Interviewer: A tryptophan sits among the helices of this site on the thiol:disulfide interchange protein DsbD from Lipirellulaceae, and a 69-residue minibinder is modelled against it.

The target sequence is: MPRWILCTLTLAVAPLAAQAQAPRLLPTVQPQATHAAIAPVGTTPAAPAPLFRHASIDAAWSATQQSGRPMLVYVTSDNCFYCKKMQIETLAQPQIARGVAAMTEPAIVNASQSPEMTKLLRVRAFPTTLVISSENRVIGKIEGFVEPTEFAERVWPVLRVAAETTTQQRRIAKQ

The starting binder is: QEEEESFDLEEEGKRLAEKYGEEGEKIFEKIDKILRKNGASNSKFLFALLARRFLEEKGESPEDFFFDQ

Predicted structure:
């Protein structure tokens, strides 16, 4: 039973009854209101945030579980000239940034600050770009600096395949 | 802000044990040890990474655990 349909179910419960067709609001039943309201919907700022819009890899991972999009993980380290060069020359290219923002949940990991994460991801060079599916499989990996054209050539096909795979799995599950 | 469904490692361990019995318990013990050794017991992502690896080692489909419904 998916949790997201709970709200519709709850209304059926009220053994409230009889006497009160009158709207007897219980503060707590007041629609969970927390409602979806908490849904981030209400605050869509105009300009896109920086490319790595998630505060941590765990936040990006949670987003992949909601959206079905793969996570793009950019692994850097302190004092890394080519990591900065790639961010400026490749990842900041408008066409790259738009594609990454639209098709992935992007996260940045600094190996100097998170060595355990880097070790478990089996990253050995910097920068490294990983594409990790919503099933937590590494489906793409770029070690080192690449220019925008090569980044697109290596990354877009992987993202297309991931989208087709996710759609197919969901179709099978729902039929 | 303070109240978010936080990741609960013990709850995930219970899910593993409920679905896989003793094998699920053994998998959880391995994950728990690794995460605690690395100061990462609150990482949903690392739990998922390790659970996938260990379920696959046992010949199970990780999708059956993650998309259980």
């Amino acid at each position: 039973m998916p949790r997201w349909i709970l709200c519709t179910l709850t209304l059926a419960v009220a053994p409230l009854a009889a006497q009160a067709q009158a709207p007897r609001l219980l503060p707590t039943v007041q629609p969970q209101a927390t409602h979806a309201a908490i849904a981030p919907v209400g605050t869509t700022p105009a300009a896109p945030a920086p490319l790595f819009r998630h505060a941590s890899i765990d936040a990006a991972w949670s987003a992949t579980q909601q959206s079905g999009r793969p996570m793009l993980v950019y692994v850097t380290s302190d004092n890394c000239f080519y990591c900065k060069k790639m961010q400026i020359e490749t990842l900041a290219q408008p066409q790259i940034a738009r594609g990454v923002a639209a098709m992935t949940e992007p996260a940045i990991v600094n190996a100097s600050q998170s060595p355990e994460m880097t070790k478990l991801l089996r990253v050995r060079a910097f920068p490294t770009t990983l594409v990790i599916s919503s099933e937590n499989r590494v489906i793409g990996k770029i070690e080192g600096f690449v220019e925008p054209t090569e980044f697109a050539e290596r990354v877009w096909p992987v993202l297309r395949v991931a989208a087709e795979t996710t759609t197919q799995q969901r179709r099978i599950a729902k039929q | 802000q303070e109240e978010e469904e936080s990741f609960d490692l013990e709850e995930e361990g219970k899910r593993l044990a409920e679905k896989y019995g003793e094998e699920g318990e053994k998998i959880f013990e391995k994950i728990d040890k690794i995460l605690r050794k690395n100061g990462a017991s609150n990482s949903k992502f690392l739990f998922a990474l390790l659970a996938r690896r260990f379920l696959e080692e046992k010949g199970e489909s990780p999708e059956d655990f993650f998309f259980d419904q």

How do they meet?

Designer: All the structures here are computed, and every verdict on binding comes from a prediction, with nothing measured. That tryptophan is the target's Trp61. The binder's third helix lies against it and a hydrophobic patch that includes Ile57, Met117, Leu120 and Leu121, then reaches the target loop running from Glu135 to Val138. Each trial is compared with the reference, the best design so far.

Interviewer: Suppose the first trial introduces Glu29→Lys, Lys44→Arg and Glu60→Leu into the binder. What happens to binding?

Designer: Predicted binding stays put, so we keep the starting design. Arg44, in the third helix, retains lysine's backbone hydrogen bond to the target's Asp58 and adds contact with Trp61, without evident benefit. Positions 29 and 60 make no lasting contact before or after.

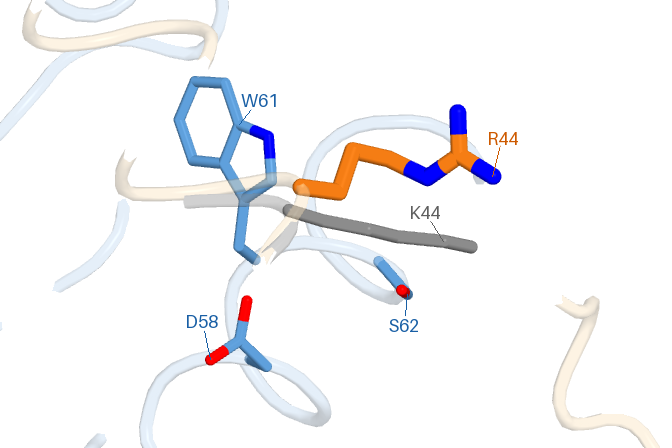
Lys44→Arg beside the target's Asp58, Trp61 and Ser62, with the old side chain gray, the new one orange and target residues blue. Only one of the repeated predictions is pictured each time, with dashes for its possible hydrogen bonds; the discussion ignores those that don't recur across predictions.

Interviewer: Would you agree that Asn38→Val, Ala40→Tyr and Ala48→Phe make a better binder?

Designer: I agree, it is predicted to bind better and becomes the reference. In the loop before the third helix, Tyr40 reaches the target's Glu116 and Met117, where alanine had no stable contact. Val38 rests against Glu116 as asparagine did, while Phe48 keeps Asn136 but loses Trp61. The pose moves, and the binder's Phe45 gives up its backbone bond to Asp58. The ring at 40 plausibly buries more surface, but the three mutations share the credit.

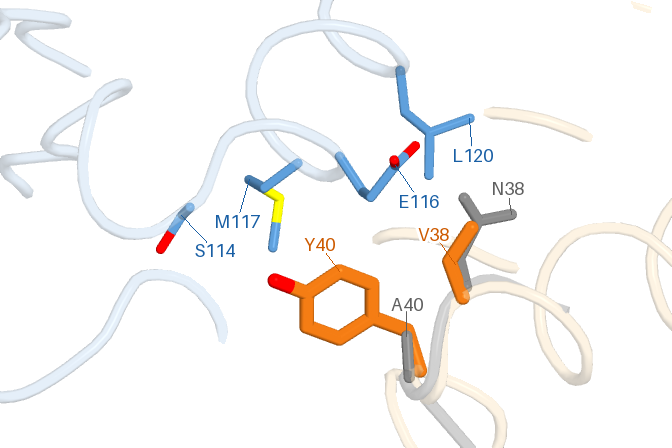
Asn38→Val and Ala40→Tyr near the target's Glu116, Met117 and Leu120.

Interviewer: Do Leu49→Phe, Arg52→Ala and Phe66→Tyr damage binding?

Designer: They do; predicted binding suffers. Phe49 settles against the target's Leu121, Asn136 and Val138, and Tyr66 against Glu135 and Asn136, where the old side chains only grazed the surface. But Ala52 cannot make arginine's hydrogen bonds to the backbone of Glu135 and Asn136. That loss may outweigh the added packing and the relief from repulsion by the target's Arg137.

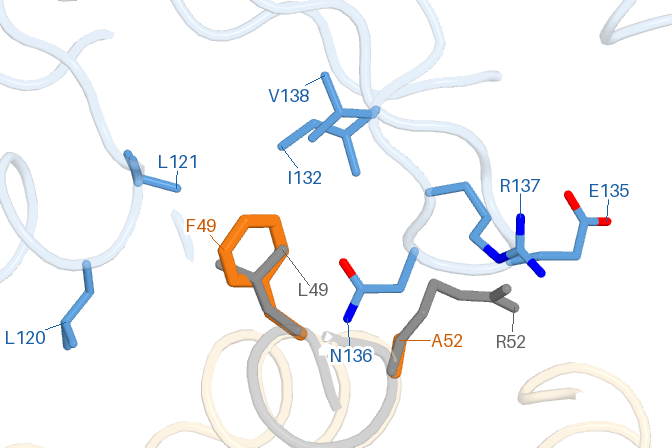
Leu49→Phe and Arg52→Ala with the target's Leu121, Glu135, Asn136, Arg137 and Val138.

Interviewer: With Tyr40→Phe, Arg52→Met and Glu57→Asn, does the binder hold on as well as before?

Designer: No, it is predicted to hold on far less well. Phe40 keeps the target's Met117 but loses Glu116. Met52 still lies against Arg137 but has no group to bond with the loop's backbone. Asn57 drops the salt bridge to Arg122, although the binder's Glu60 picks one up. Any of these losses could contribute.

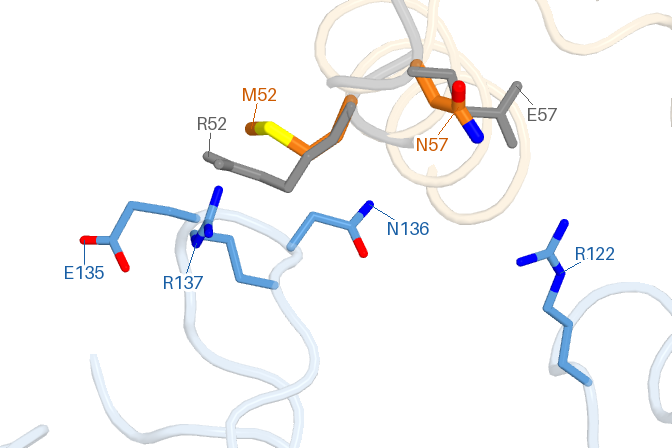
Arg52→Met and Glu57→Asn near the target's Arg122, Glu135, Asn136 and Arg137.

Interviewer: Does binding rise after Lys44→Pro?

Designer: Yes, it rises in the prediction, and this becomes the reference. Lysine was only brushing the target's Asp58 and Trp61, and proline sits against both. The pose adjusts, restoring the backbone bond from the binder's Phe45 to Asp58, though Arg52 loses its bond to the target's Asn136. Proline suits the first turn of a helix, so I infer that it steadies this end while presenting a compact ring to the tryptophan.

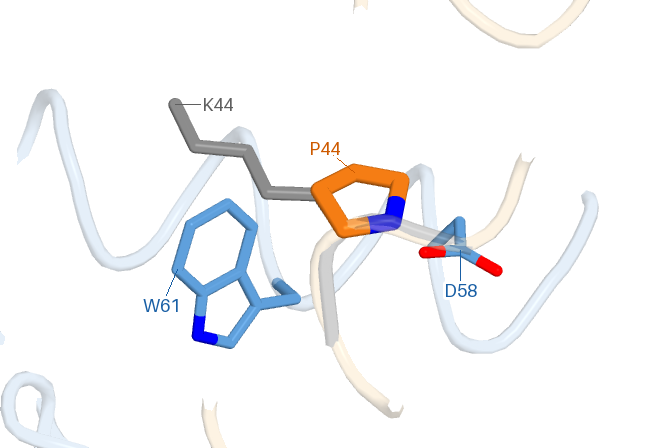
Lys44→Pro against the target's Asp58 and Trp61, with the old binder laid onto the new pose.

Interviewer: What happens if we bring in Glu12→Trp, Arg15→Asp and Phe67→Thr?

Designer: Predicted binding decreases. Positions 12 and 15, in the first helix, stay off the target. Phe67, in the binder's tail, lay against the target's Glu135 and Gln169, and the smaller threonine reaches neither. As the pose changes, the binder's Phe66 also leaves Glu135. The aromatic tail probably helps, although the helix mutations could act indirectly.

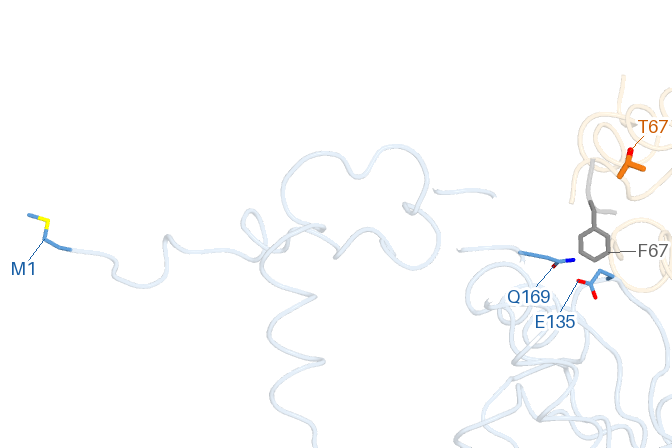
Phe67→Thr with the target's Met1, Glu135 and Gln169.

Interviewer: Someone claims that Glu57→Gln improves on the reference. Do you agree?

Designer: I disagree; predicted binding is about equal, and we keep glutamate. Its salt bridge from the third helix to the target's Arg122 gives way to a glancing contact. The charge pair therefore seems dispensable, perhaps because water competes for it.

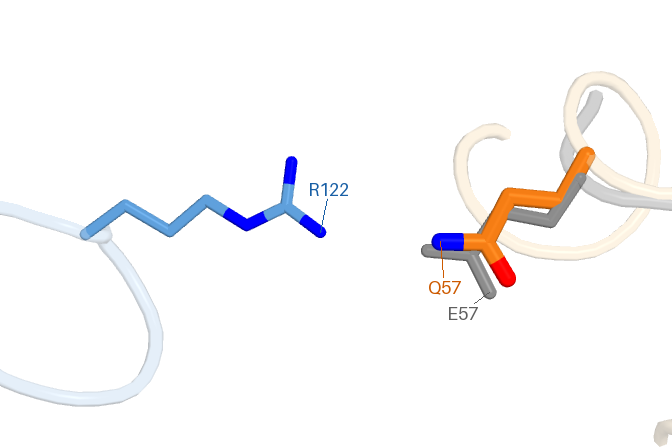
Glu57→Gln beside the target's Arg122.

Interviewer: Is binding harmed by Asp8→Asn, Glu12→Ile and Leu46→Tyr?

Designer: Yes, predicted binding suffers badly. Positions 8 and 12 remain out of contact. Leu46 fitted against the target's Met117 and Leu120, whereas tyrosine lies on Leu120 and Leu121. The binder repositions and gains some contacts, but its Pro44 leaves Trp61, and its tail loses packing. The larger, more polar ring may fit this hydrophobic patch poorly, though it is not tested alone.

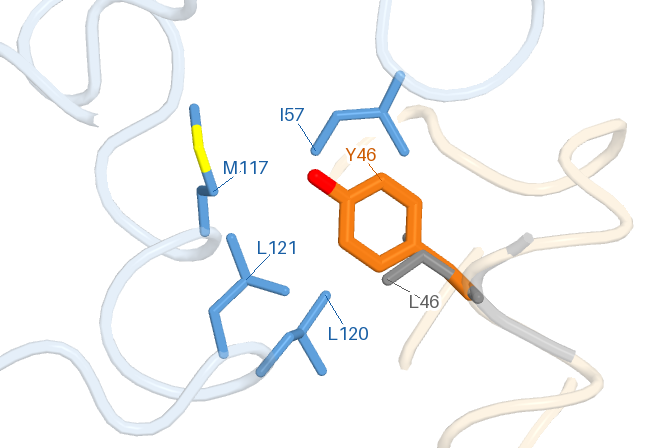
Leu46→Tyr among the target's Ile57, Met117, Leu120 and Leu121.

Interviewer: Does a variant with Glu3→Arg, Ile34→Met and Phe45→Tyr keep its hold?

Designer: No, its predicted hold is much weaker. Position 3 stays clear of the target, and 34 skims the target's Leu120 either way. Phe45 occupied a pocket formed by Ile57, Trp61, Met71, Leu121 and Ile132. Tyrosine keeps most of those neighbours but loses Ile132 and the backbone bond to Asn136, while the binder's Pro44 and Phe48 both lose packing. My main suspect is the hydroxyl, which is costly to bury among nonpolar side chains.

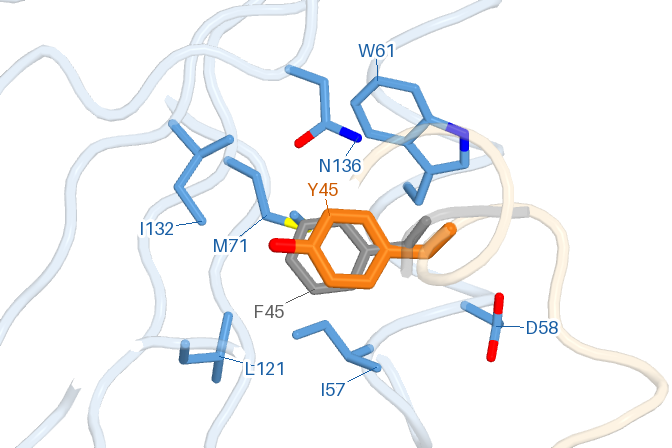
Phe45→Tyr amid the target's Ile57, Trp61, Met71, Leu121, Ile132 and Asn136.

Interviewer: Does binding go up with Leu50→Glu?

Designer: No, predicted binding falls sharply, and the binder cannot be placed reliably. Leu50, in the third helix, made only slight contact with the target's Leu120, too little to explain this. A charge there may disturb the binder's own core or sit badly beside the hydrophobic patch.

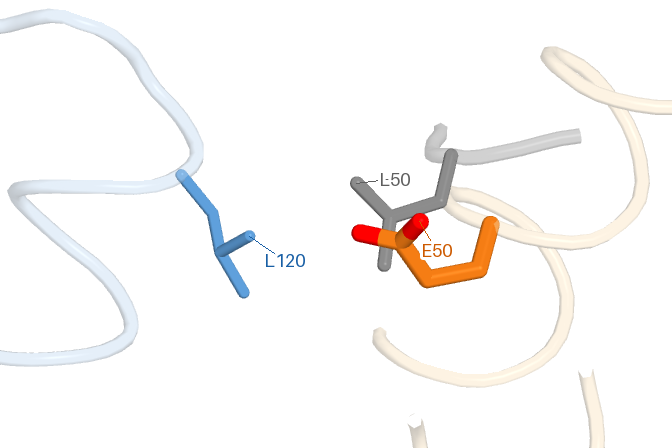
Leu50→Glu near the target's Leu120.

Interviewer: Suppose we combine Tyr40→Phe, Pro44→Arg and Phe48→Asn. What does binding do?

Designer: It is predicted to drop steeply. Phe40 again loses the target's Glu116. In the reference, both Pro44 and Phe48 lie against Trp61, and neither replacement does: Arg44 makes a backbone bond to Asp58, and Asn48 one to Asn136. Uncovering the tryptophan may be costly. Both trials containing Phe40 also fare very poorly, though each carries other mutations.

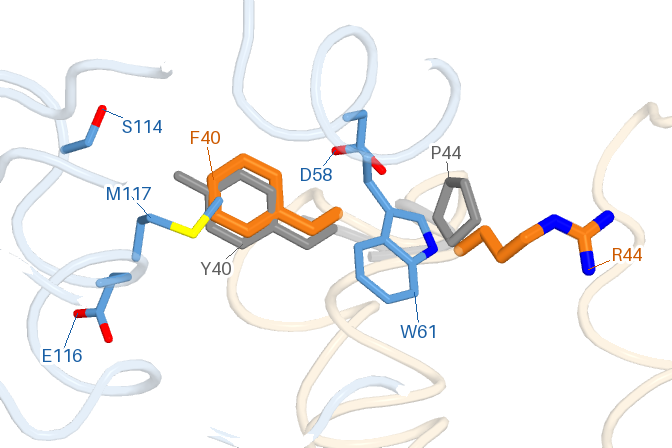
Tyr40→Phe and Pro44→Arg with the target's Asp58, Trp61, Glu116 and Met117.

Interviewer: Would you call the Leu35→Phe variant a better binder?

Designer: No, it is predicted to bind worse. Leu35, in the second helix, just reached the target's Leu120; phenylalanine has no lasting contact, and the pose moves. So faint a contact explains little, but the extra bulk may alter how the binder's helices pack.

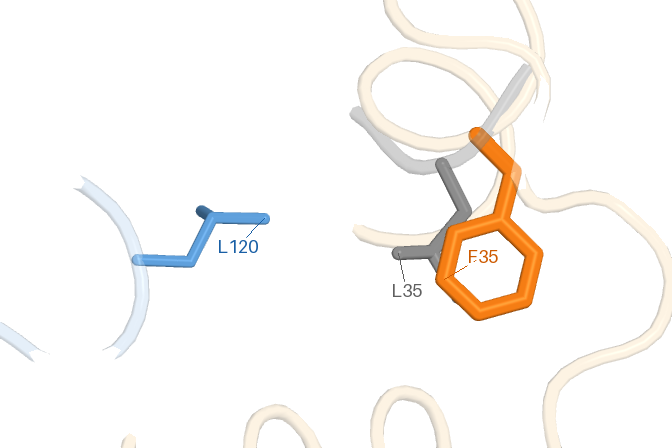
Leu35→Phe near the target's Leu120.

Interviewer: Does Glu3→His damage binding?

Designer: It doesn't; predicted binding is stable, and the reference stands. Neither side chain at this spot near the binder's N-terminus engages the target.

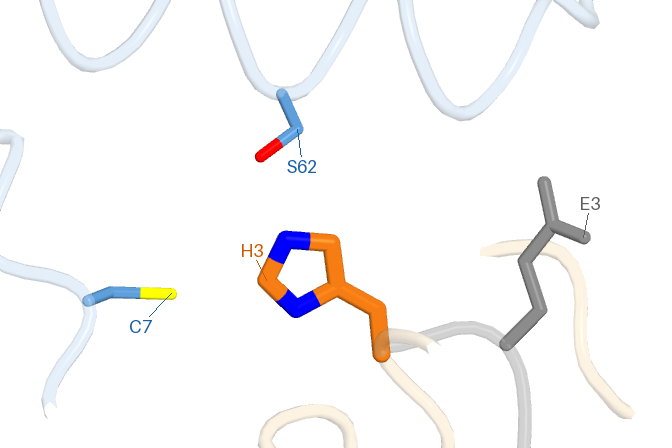
Glu3→His with the target's Cys7 and Ser62, the old binder laid onto the new pose.

Interviewer: With Ala17→Glu, Pro44→Arg and Phe48→Gln, does it still hold on as well?

Designer: Yes, about as well in the prediction, so the reference is unchanged. Position 17 is away from the interface. This time Arg44 stays against the target's Trp61 while bonding to Asp58 through the backbone. Gln48, longer than asparagine, hydrogen-bonds to Trp61 and preserves phenylalanine's packing there and on Asn136. Keeping the tryptophan covered may matter more than having rings do it, although this variant also retains the binder's Tyr40.

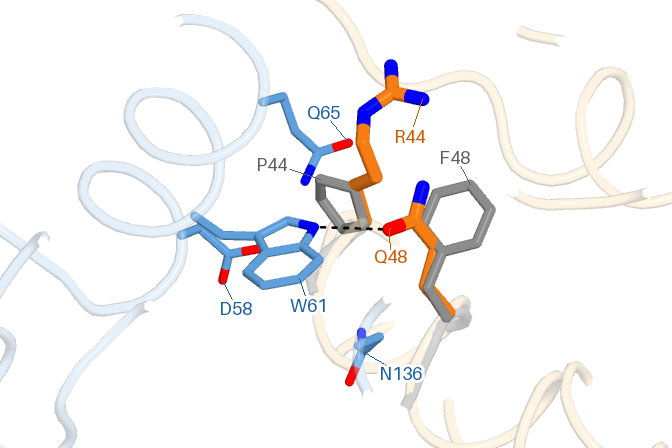
Phe48→Gln and Pro44→Arg with the target's Asp58, Trp61, Gln65 and Asn136.

Interviewer: Does binding rise with Glu5→Pro, Asp64→Lys and Asp68→Ser?

Designer: Yes, predicted binding rises, making this the reference. The pose shifts, but none of these positions, in the terminal loops and fourth helix, holds a contact before or after. The mutations remove negative charge from an acidic binder, which might help indirectly, but the contacts don't explain the gain.

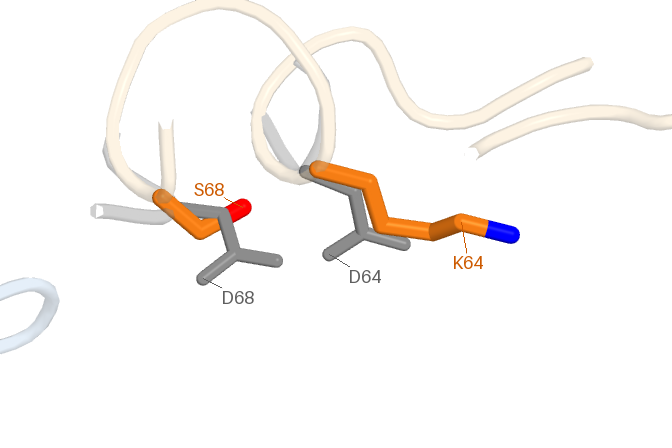
Asp68→Ser and Asp64→Lys, with the old binder laid onto the new pose and no target residue close enough to draw.

Interviewer: Which design comes out best overall?

Designer: That one. It carries Glu5→Pro, Asn38→Val, Ala40→Tyr, Lys44→Pro, Ala48→Phe, Asp64→Lys and Asp68→Ser. It is predicted to bind far better than the start, with a confidently modelled interface.

Its sequence is: QEEEPSFDLEEEGKRLAEKYGEEGEKIFEKIDKILRKVGYSNSPFLFFLLARRFLEEKGESPEKFFFSQ

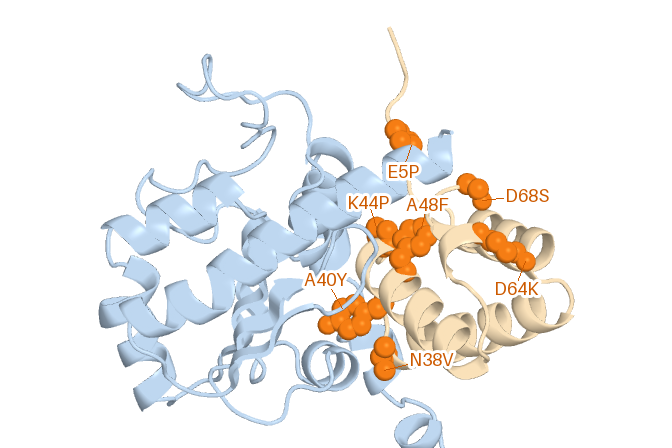
The whole final complex, with the target pale blue, the binder pale orange and side chains that differ from the start as orange spheres.

Interviewer: So what does this target want from a binder?

Designer: The predictions favor a hydrophobic centre, with the binder's Phe45 in the pocket beside the target's Trp61 and Leu46 over Met117 and Leu120. They favor covering Trp61 from positions 44 and 48, with proline and phenylalanine or, comparably in one variant, arginine and glutamine. Around that centre, they favor the binder's Tyr40 against Glu116 and Met117, its Arg52 bonding to the backbone of the Glu135 loop, and an aromatic residue at 67. The charge at binder position 57 looks optional.

The clearest things to avoid, each tested alone, are glutamate at 50 and phenylalanine at 35. From combined mutations, and so less certainly, the predictions also disfavor tyrosine at 45 or 46, removing the hydroxyl at 40, and replacing Arg52 with a nonpolar side chain.